Engineer: The target is a DUF1569 domain-containing protein from Rubinisphaera: MPTSPSASTPVDTTKVGNRREVHLETLDELSREVDRLANQPTRVLGNWTLGQIFEHLARGLEAAVDGLDYRPPLWMRLTGPTLKFVILKTSMRPGMKLPDQAAVHFRPGDATTTEEGRARLQAVIGRCQATEERPRHPIFGKWTATQANKFNLMHAELHLSFVIPENSEN

The starting minibinder is: DFDDFDFDDIDFDDEDDEEYLEIFFELLDYALKNISIEELIEEFKKQGNKKYYKFKIYLLKKYLKIKAKRKKNQ

Co-folded model of the target and the binder:
Amino acid sequence: MPTSPSASTPVDTTKVGNRREVHLETLDELSREVDRLANQPTRVLGNWTLGQIFEHLARGLEAAVDGLDYRPPLWMRLTGPTLKFVILKTSMRPGMKLPDQAAVHFRPGDATTTEEGRARLQAVIGRCQATEERPRHPIFGKWTATQANKFNLMHAELHLSFVIPENSEN
Amino acid sequence: DFDDFDFDDIDFDDEDDEEYLEIFFELLDYALKNISIEELIEEFKKQGNKKYYKFKIYLLKKYLKIKAKRKKNQ
């Protein structure tokens, strides 16, 4: 397992150039990729371990199916549907930031293991597949399961692009 | 849920609002590299009532003014 980054020298994820290309069209594809990565050696190019990445993604899907107890200022909520439109038409890139008070809801635990992160992520994938009902997003407002799944798959593509399988053949 | 919003209550000097504005303006800059300003304005029209459209146009104008200011200072 790759170790957590040193507290004194974090990686600037906007400057990582050797990420792999990840394409995920469905939650089933995400589920298979999660298990594939969990069952082999990997190294992570960013600041999180594989387990932390899985937990971070799980928190995103949990927010989509359960809702999120975060109330941004009203004017942010007024502009949120535009943010949704733009994000869904473009791509998610390293360095796109949430306000700090929103970001804390998605921060993984300091010691989350790969199996803990994998199990949590697989559980919430199943929940997202079991229902089309999605609460209002605190910033994006009303959205469909199709939109929420697309957003979360784009989020997963970004973070899993930092995870490099270490095949013993290479 | 937004029908009662009063635009006079917006305080852009608040630190949390300033951080959000910076993130939103960066997103506008990124969007306008990929879609036309006309396409963006049309999406603003689709998303809400007329008060929200006016607010989004106000923010877009503010973004363009700030962007022009930064070019002059370079």
């Amino acid at each position: 397992m790759p170790t957590s980054p040193s507290a004194s020298t974090p990686v600037d994820t906007t400057k990582v150039g050797n990420r792999r290309e990840v394409h995920l069209e469905t939650l089933d594809e995400l589920s298979r990729e999660v298990d594939r990565l969990a069952n082999q050696p990997t190294r992570v190019l960013g600041n999180w371990t594989l387990g932390q990445i899985f937990e971070h993604l799980a928190r995103g899907l949990e927010a989509a199916v359960d809702g999120l107890d975060y109330r941004p200022p009203l004017w942010m909520r007024l502009t949120g549907p535009t943010l949704k439109f733009v994000i869904l038409k473009t791509s998610m890139r390293p360095g796109m930031k949430l306000p700090d008070q929103a970001a804390v809801h998605f921060r993984p635990g300091d010691a989350t293991t790969t199996e803990e992160g994998r199990a949590r992520l697989q559980a919430v994938i199943g929940r997202c597949q079991a229902t089309e009902e999605r609460p209002r997003h605190p910033i994006f407002g009303k959205w469909t399961a199709t939109q929420a799944n697309k957003f979360n798959l784009m989020h997963a593509e970004l973070h899993l692009s930092f995870v490099i399988p270490e095949n013993s053949e290479n | 849920d937004f029908d009662d919003f009063d635009f006079d209550d917006i305080d852009f000097d608040d630190e949390d609002d300033e951080e959000y504005l910076e993130i939103f303006f960066e997103l506008l800059d990124y969007a306008l590299k990929n879609i036309s300003i006309e396409e963006l304005i049309e999406e603003f029209k689709k998303q809400g009532n007329k008060k929200y459209y006016k607010f989004k146009i106000y923010l877009l104008k503010k973004y363009l003014k700030i962007k022009a200011k930064r070019k002059k200072n370079q």

Where do they meet?

Analyst: Mainly along the target's stretch from L74 to D100, rich in hydrophobic residues. Every structure and binding outcome here is predicted, and none is measured.

Engineer: Take binder mutations E39D, E43N and Y52Q. E39 forms a salt bridge with target K89, while E43 and Y52 touch target F85 and L78. Is weaker binding predicted?

Analyst: Yes, weaker binding is predicted, so the starting design remains the parent. No reliable pose emerges, leaving the cause unclear.

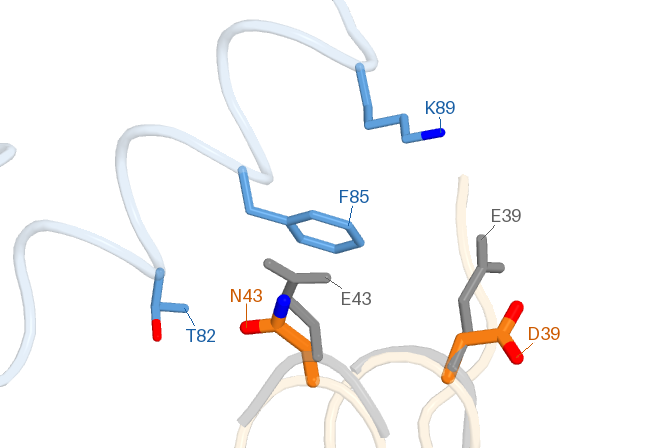
E43N and E39D near target T82, F85 and K89, with old side chains gray, new ones orange and target residues blue. In every panel, a dashed line is a polar contact in that particular model; only those that persist from model to model count as bonds in the text.

Engineer: I23 lies against target K97, L98 and P99, F24 against target T79 and L83, and L59 grazes that T79. True or false: I23A, F24A and L59F would cost predicted binding.

Analyst: False; predicted binding is about the same, and the parent stays. The alanines shed most of that packing, and F59 finds no stable partner. The contacts don't explain this tolerance.

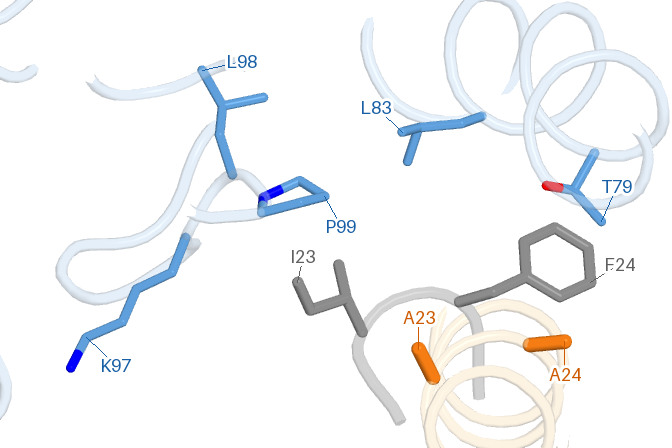
F24A and I23A near target T79, L83, K97, L98 and P99.

Engineer: Consider F5Y, D17N, Y20W and N34F. On the target, F5 touches L74 and L78, D17 hydrogen-bonds to W75, Y20 meets W75, M76 and P99, and N34 meets T90. Better or worse?

Analyst: Better in predicted binding, making this the parent. W20 additionally reaches target Y70, P72, P73 and I139, and Y5 adds target W75. Broader hydrophobic burial may help, though no mutation is isolated.

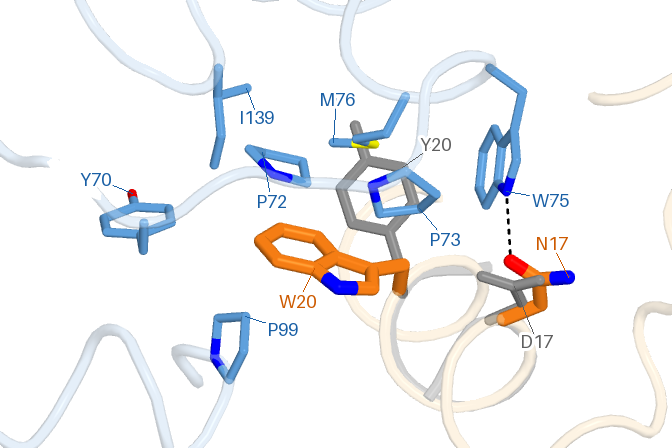
Y20W and D17N near target Y70, P72, P73, W75 and I139.

Engineer: Y30 rests on target R93 and M96. Does Y30M weaken or strengthen modelled binding?

Analyst: It strengthens modelled binding and is kept. M30 contacts target I87 and M92, suggesting that a flexible, nonpolar chain suits that hydrophobic patch.

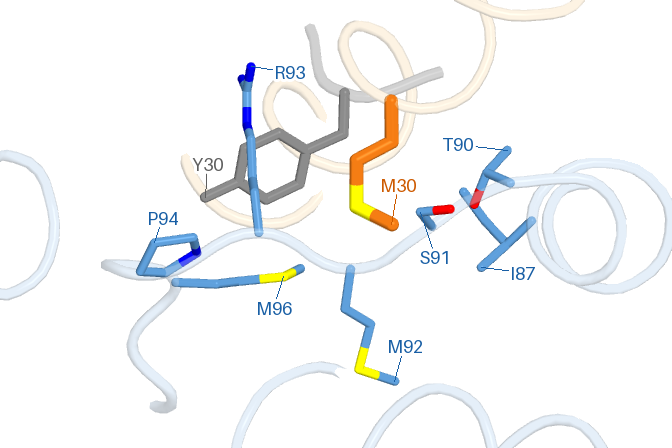
Y30M near target I87, M92, R93 and M96.

Engineer: E26 pairs with target R93, I35 touches target V86, and F44 touches target T82. How do E26L, I35A and F44L look?

Analyst: Poor; computed binding deteriorates, and the parent stands. L26 meets target M96, L44 still touches target T82, and A35 has no lasting contact. Losing the salt bridge and the isoleucine's packing may both matter.

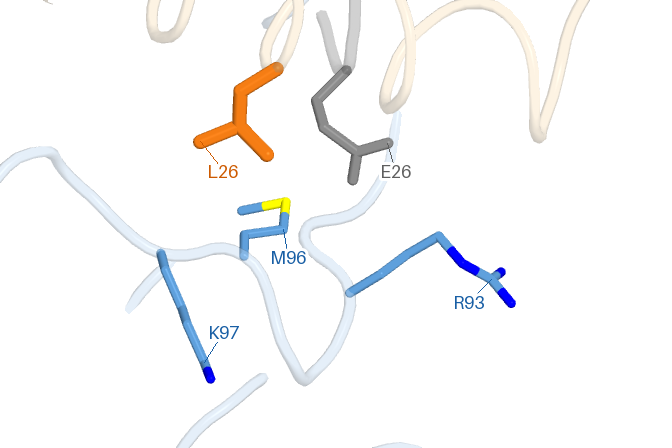
E26L near target R93, M96 and K97.

Engineer: W20 covers target Y70, P72, P73, W75, P99 and I139. Would one expect the reversal W20Y to bind less well?

Analyst: No, one would expect better binding, and it carries forward. Tyrosine keeps those partners except I139. Binder E19 and E26 gain hydrogen bonds to the target backbone at D100 and K97, and binder E22 pairs with that lysine. Perhaps the smaller ring lets the first helix settle against this loop.

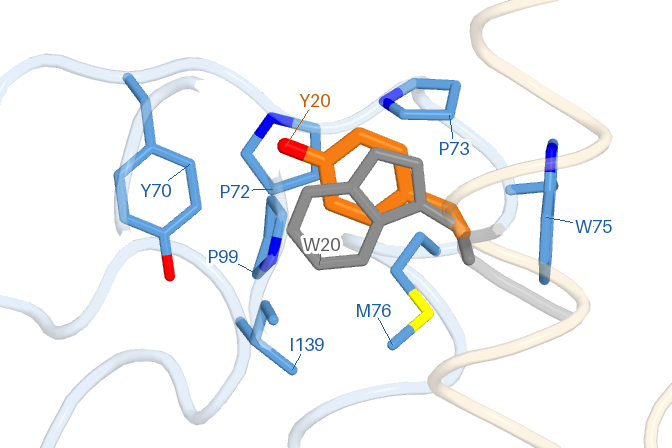
W20Y near target Y70, P72, P73, W75, P99 and I139.

Engineer: Now E19Q, I23F and Q47H. E19 bonds to target D100's backbone, close to its negative charge. I23 touches target P99, and Q47 target T82 and F85. True or false: this step costs predicted binding.

Analyst: False; it gains predicted binding and becomes the parent. Q19 removes the charge clash and adds a hydrogen bond to target D100. F23 spreads across target M76, M96, L98, P99 and I139, and H47's backbone bonds to target T82. Any of these could contribute.

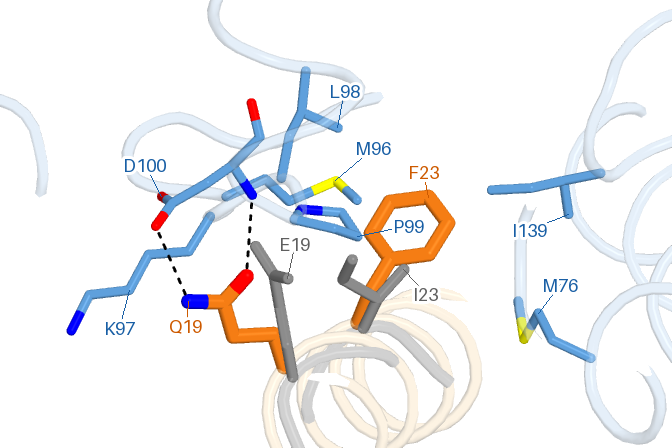
I23F and E19Q near target M76, M96, L98, P99, D100 and I139.

Engineer: K33 has no stable partner, and Y52 leans on target L78. Tell me whether K33D with Y52Q fares better or worse.

Analyst: Better binding is predicted, so both stay. D33 forms a salt bridge with target R93, while Q52 only brushes target L78. The charge reversal plausibly helps, but its share can't be separated.

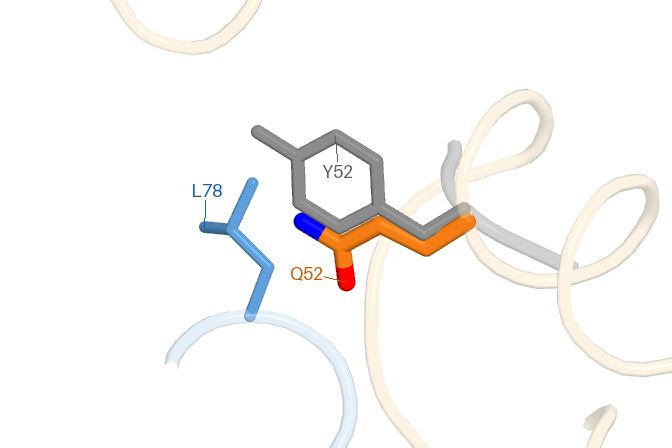
Y52Q near target L78.

Engineer: I10 touches target W75, N17 hydrogen-bonds to it, and F44 sits on target T82. Do I10L, N17V and F44Q weaken or strengthen computed binding?

Analyst: They weaken computed binding greatly and are dropped. Q44 gains a hydrogen bond to target T82, but V17's side chain cannot bond to target W75, which also loses binder F7 and F12. Disruption around that tryptophan may be responsible.

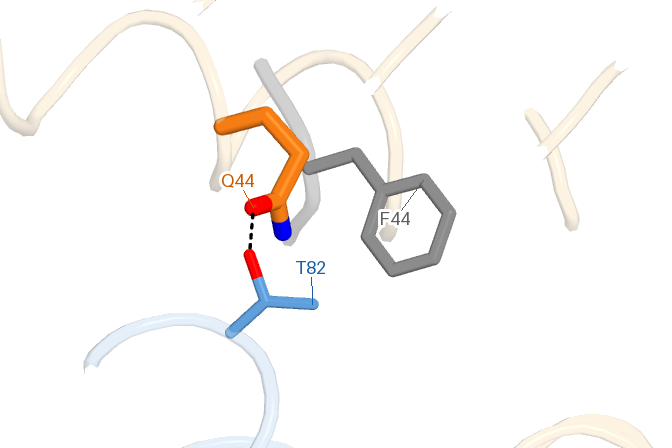
F44Q near target T82.

Engineer: Y20 nestles among target residues including P72, P73 and W75 and hydrogen-bonds to target Q101. E26 bonds to target K97's backbone. How do Y20R and E26M look?

Analyst: Very poor; predicted binding falls sharply, and the parent holds. Both hydrogen bonds vanish, and R20 keeps only target P73, W75, M76 and P99. A charged chain probably suits this nonpolar pocket badly, though M26 may share the blame.

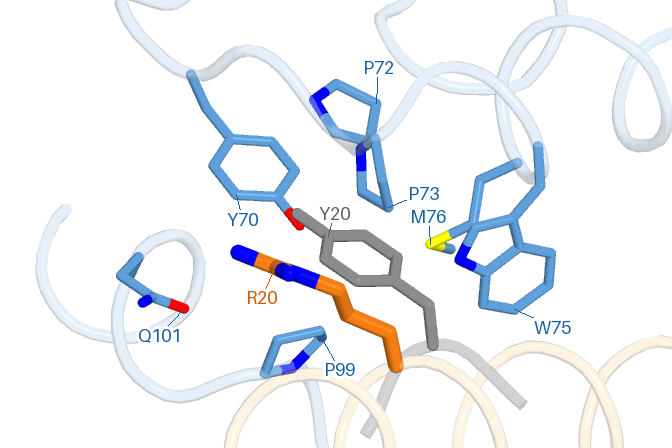
Y20R near target Y70, P72, P73, W75 and Q101.

Engineer: F2 and Y5 touch target L74 and L78, Y5 also meets target W75, and A31 skims target V86 and T90. Is weaker binding expected from F2M, Y5E and A31W?

Analyst: Yes, weaker binding is predicted, so none is kept. M2 retains its partners and W31 contacts target L83, V86, I87 and T90, but E5 disengages. Losing the ring may outweigh the new packing, or tryptophan may crowd the interface.

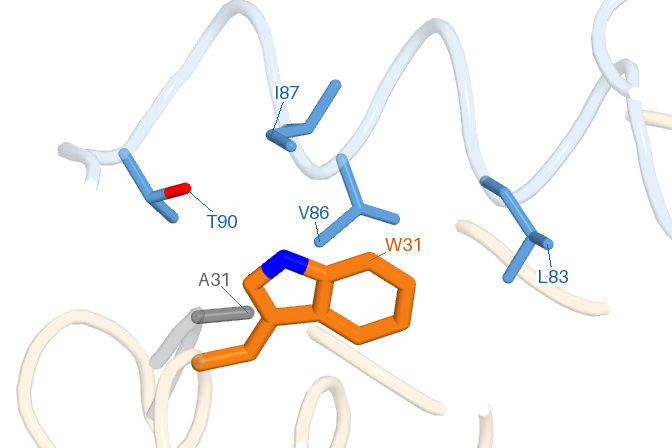
A31W near target L83, V86, I87 and T90.

Engineer: Neither D13 nor D16 consistently touches the target. True or false: D13S with D16V would cost modelled binding.

Analyst: False; modelled binding improves, giving a new parent. V16 reaches target P73, while S13 stays free. The added nonpolar contact may help, as may shedding negative charge.

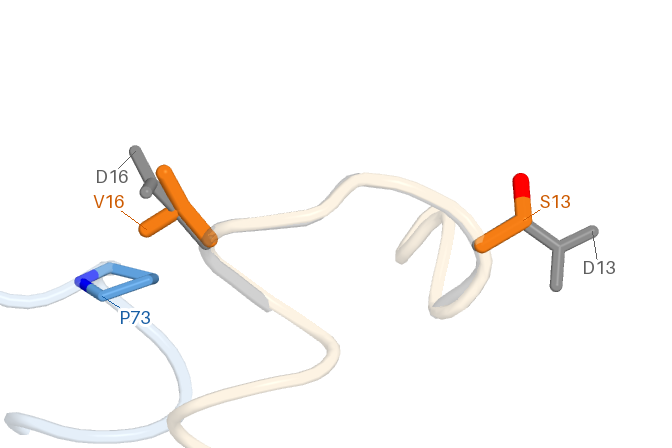
D16V and D13S near target P73.

Engineer: F23 contacts target M76, L98, P99 and I139. Does F23L leave things better or worse?

Analyst: Neither; predicted binding looks about equal, and the parent keeps F23. Leucine holds target M76 and P99, which apparently suffices.

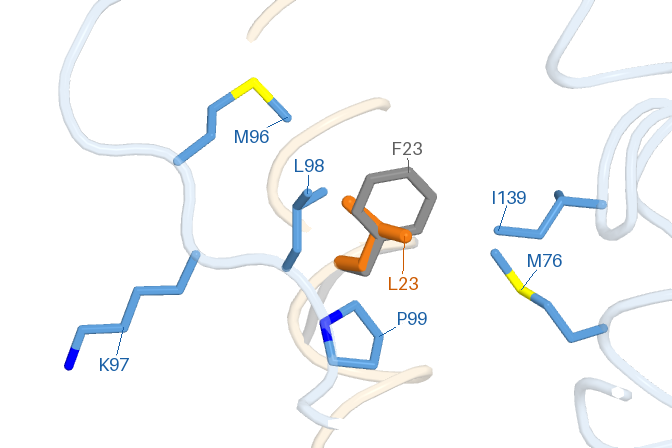
F23L near target M76, L98, P99 and I139.

Engineer: Y20 fills the target's proline-lined pocket, and A31 scarcely reaches target V86 and T90. Do Y20I and A31Y weaken or strengthen expected binding?

Analyst: They weaken expected binding severely and are discarded. The pose is too uncertain to read contacts. Isoleucine may fill the pocket poorly, or position 31 may resist bulk.

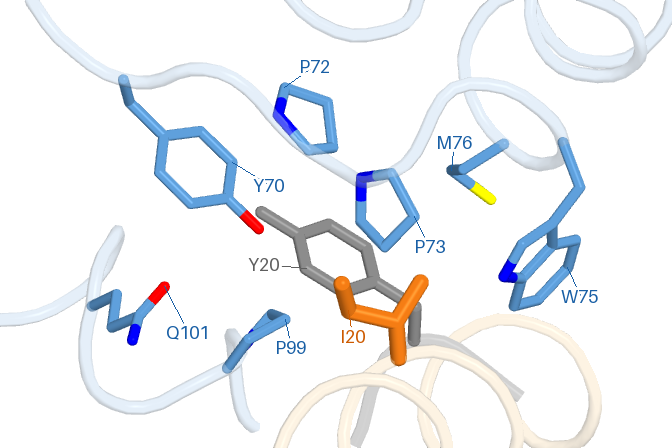
Y20I near target P72, P73, W75, P99 and Q101.

Engineer: F44 still rests on target T82. How does F44M look?

Analyst: Unremarkable, with computed binding essentially unchanged, so the parent remains. Methionine touches the same threonine, suggesting that no ring is needed there.

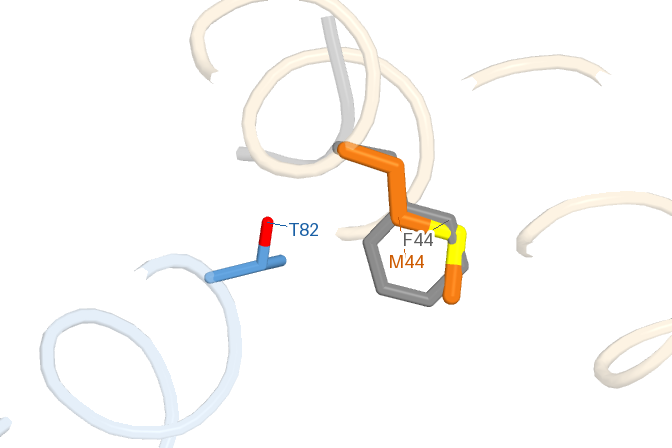
F44M near target T82.

Engineer: F7 touches target W75 and L78, Y20 occupies its pocket, and L40 touches target V86. Would one expect the variant with F7L, Y20E and L40M to bind less well?

Analyst: Yes, far weaker binding is predicted, and the step is rejected. L7 disengages, and M40 shifts to target L83. E20 hydrogen-bonds to target Y70 but loses target P72, W75, Q101 and I139. Burying a charge and uncovering that tryptophan are plausible costs.

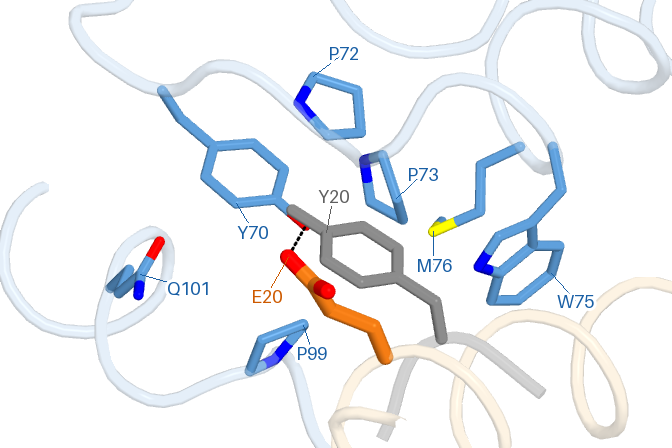
Y20E near target Y70, P72, W75 and Q101.

Engineer: Which design is best overall?

Analyst: The one carrying F5Y, D13S, D16V, D17N, E19Q, I23F, Y30M, K33D, N34F, Q47H and Y52Q. It has a confidently modelled interface and is predicted to bind far better than the start: DFDDYDFDDIDFSDEVNEQYLEFFFELLDMALDFISIEELIEEFKKHGNKKQYKFKIYLLKKYLKIKAKRKKNQ

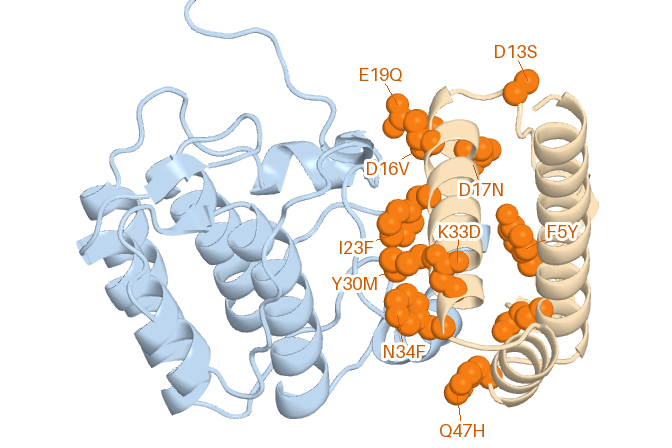
The final complex, with the target pale blue, the binder pale orange and side chains that differ from the start as orange spheres.

Engineer: What does this target want from a binder?

Analyst: The predictions favor a first helix with tyrosine at 20, among the target's prolines, and methionine at 30, against target I87 and M92. Single mutations support both. Combined steps suggest surrounding target W75 with hydrophobic loop residues such as Y5 and F7, plus a hydrogen-bonding side chain at 17. They also favor valine at 16, neutral glutamine at 19 beside target D100, glutamate at 26 by target K97, and an acid at 33 facing target R93.

Binder positions 23 and 44 tolerate leucine and methionine, respectively. The predictions disfavor nonaromatic residues at 20, an acid at 5 and large rings at 31, although each appears only alongside other mutations.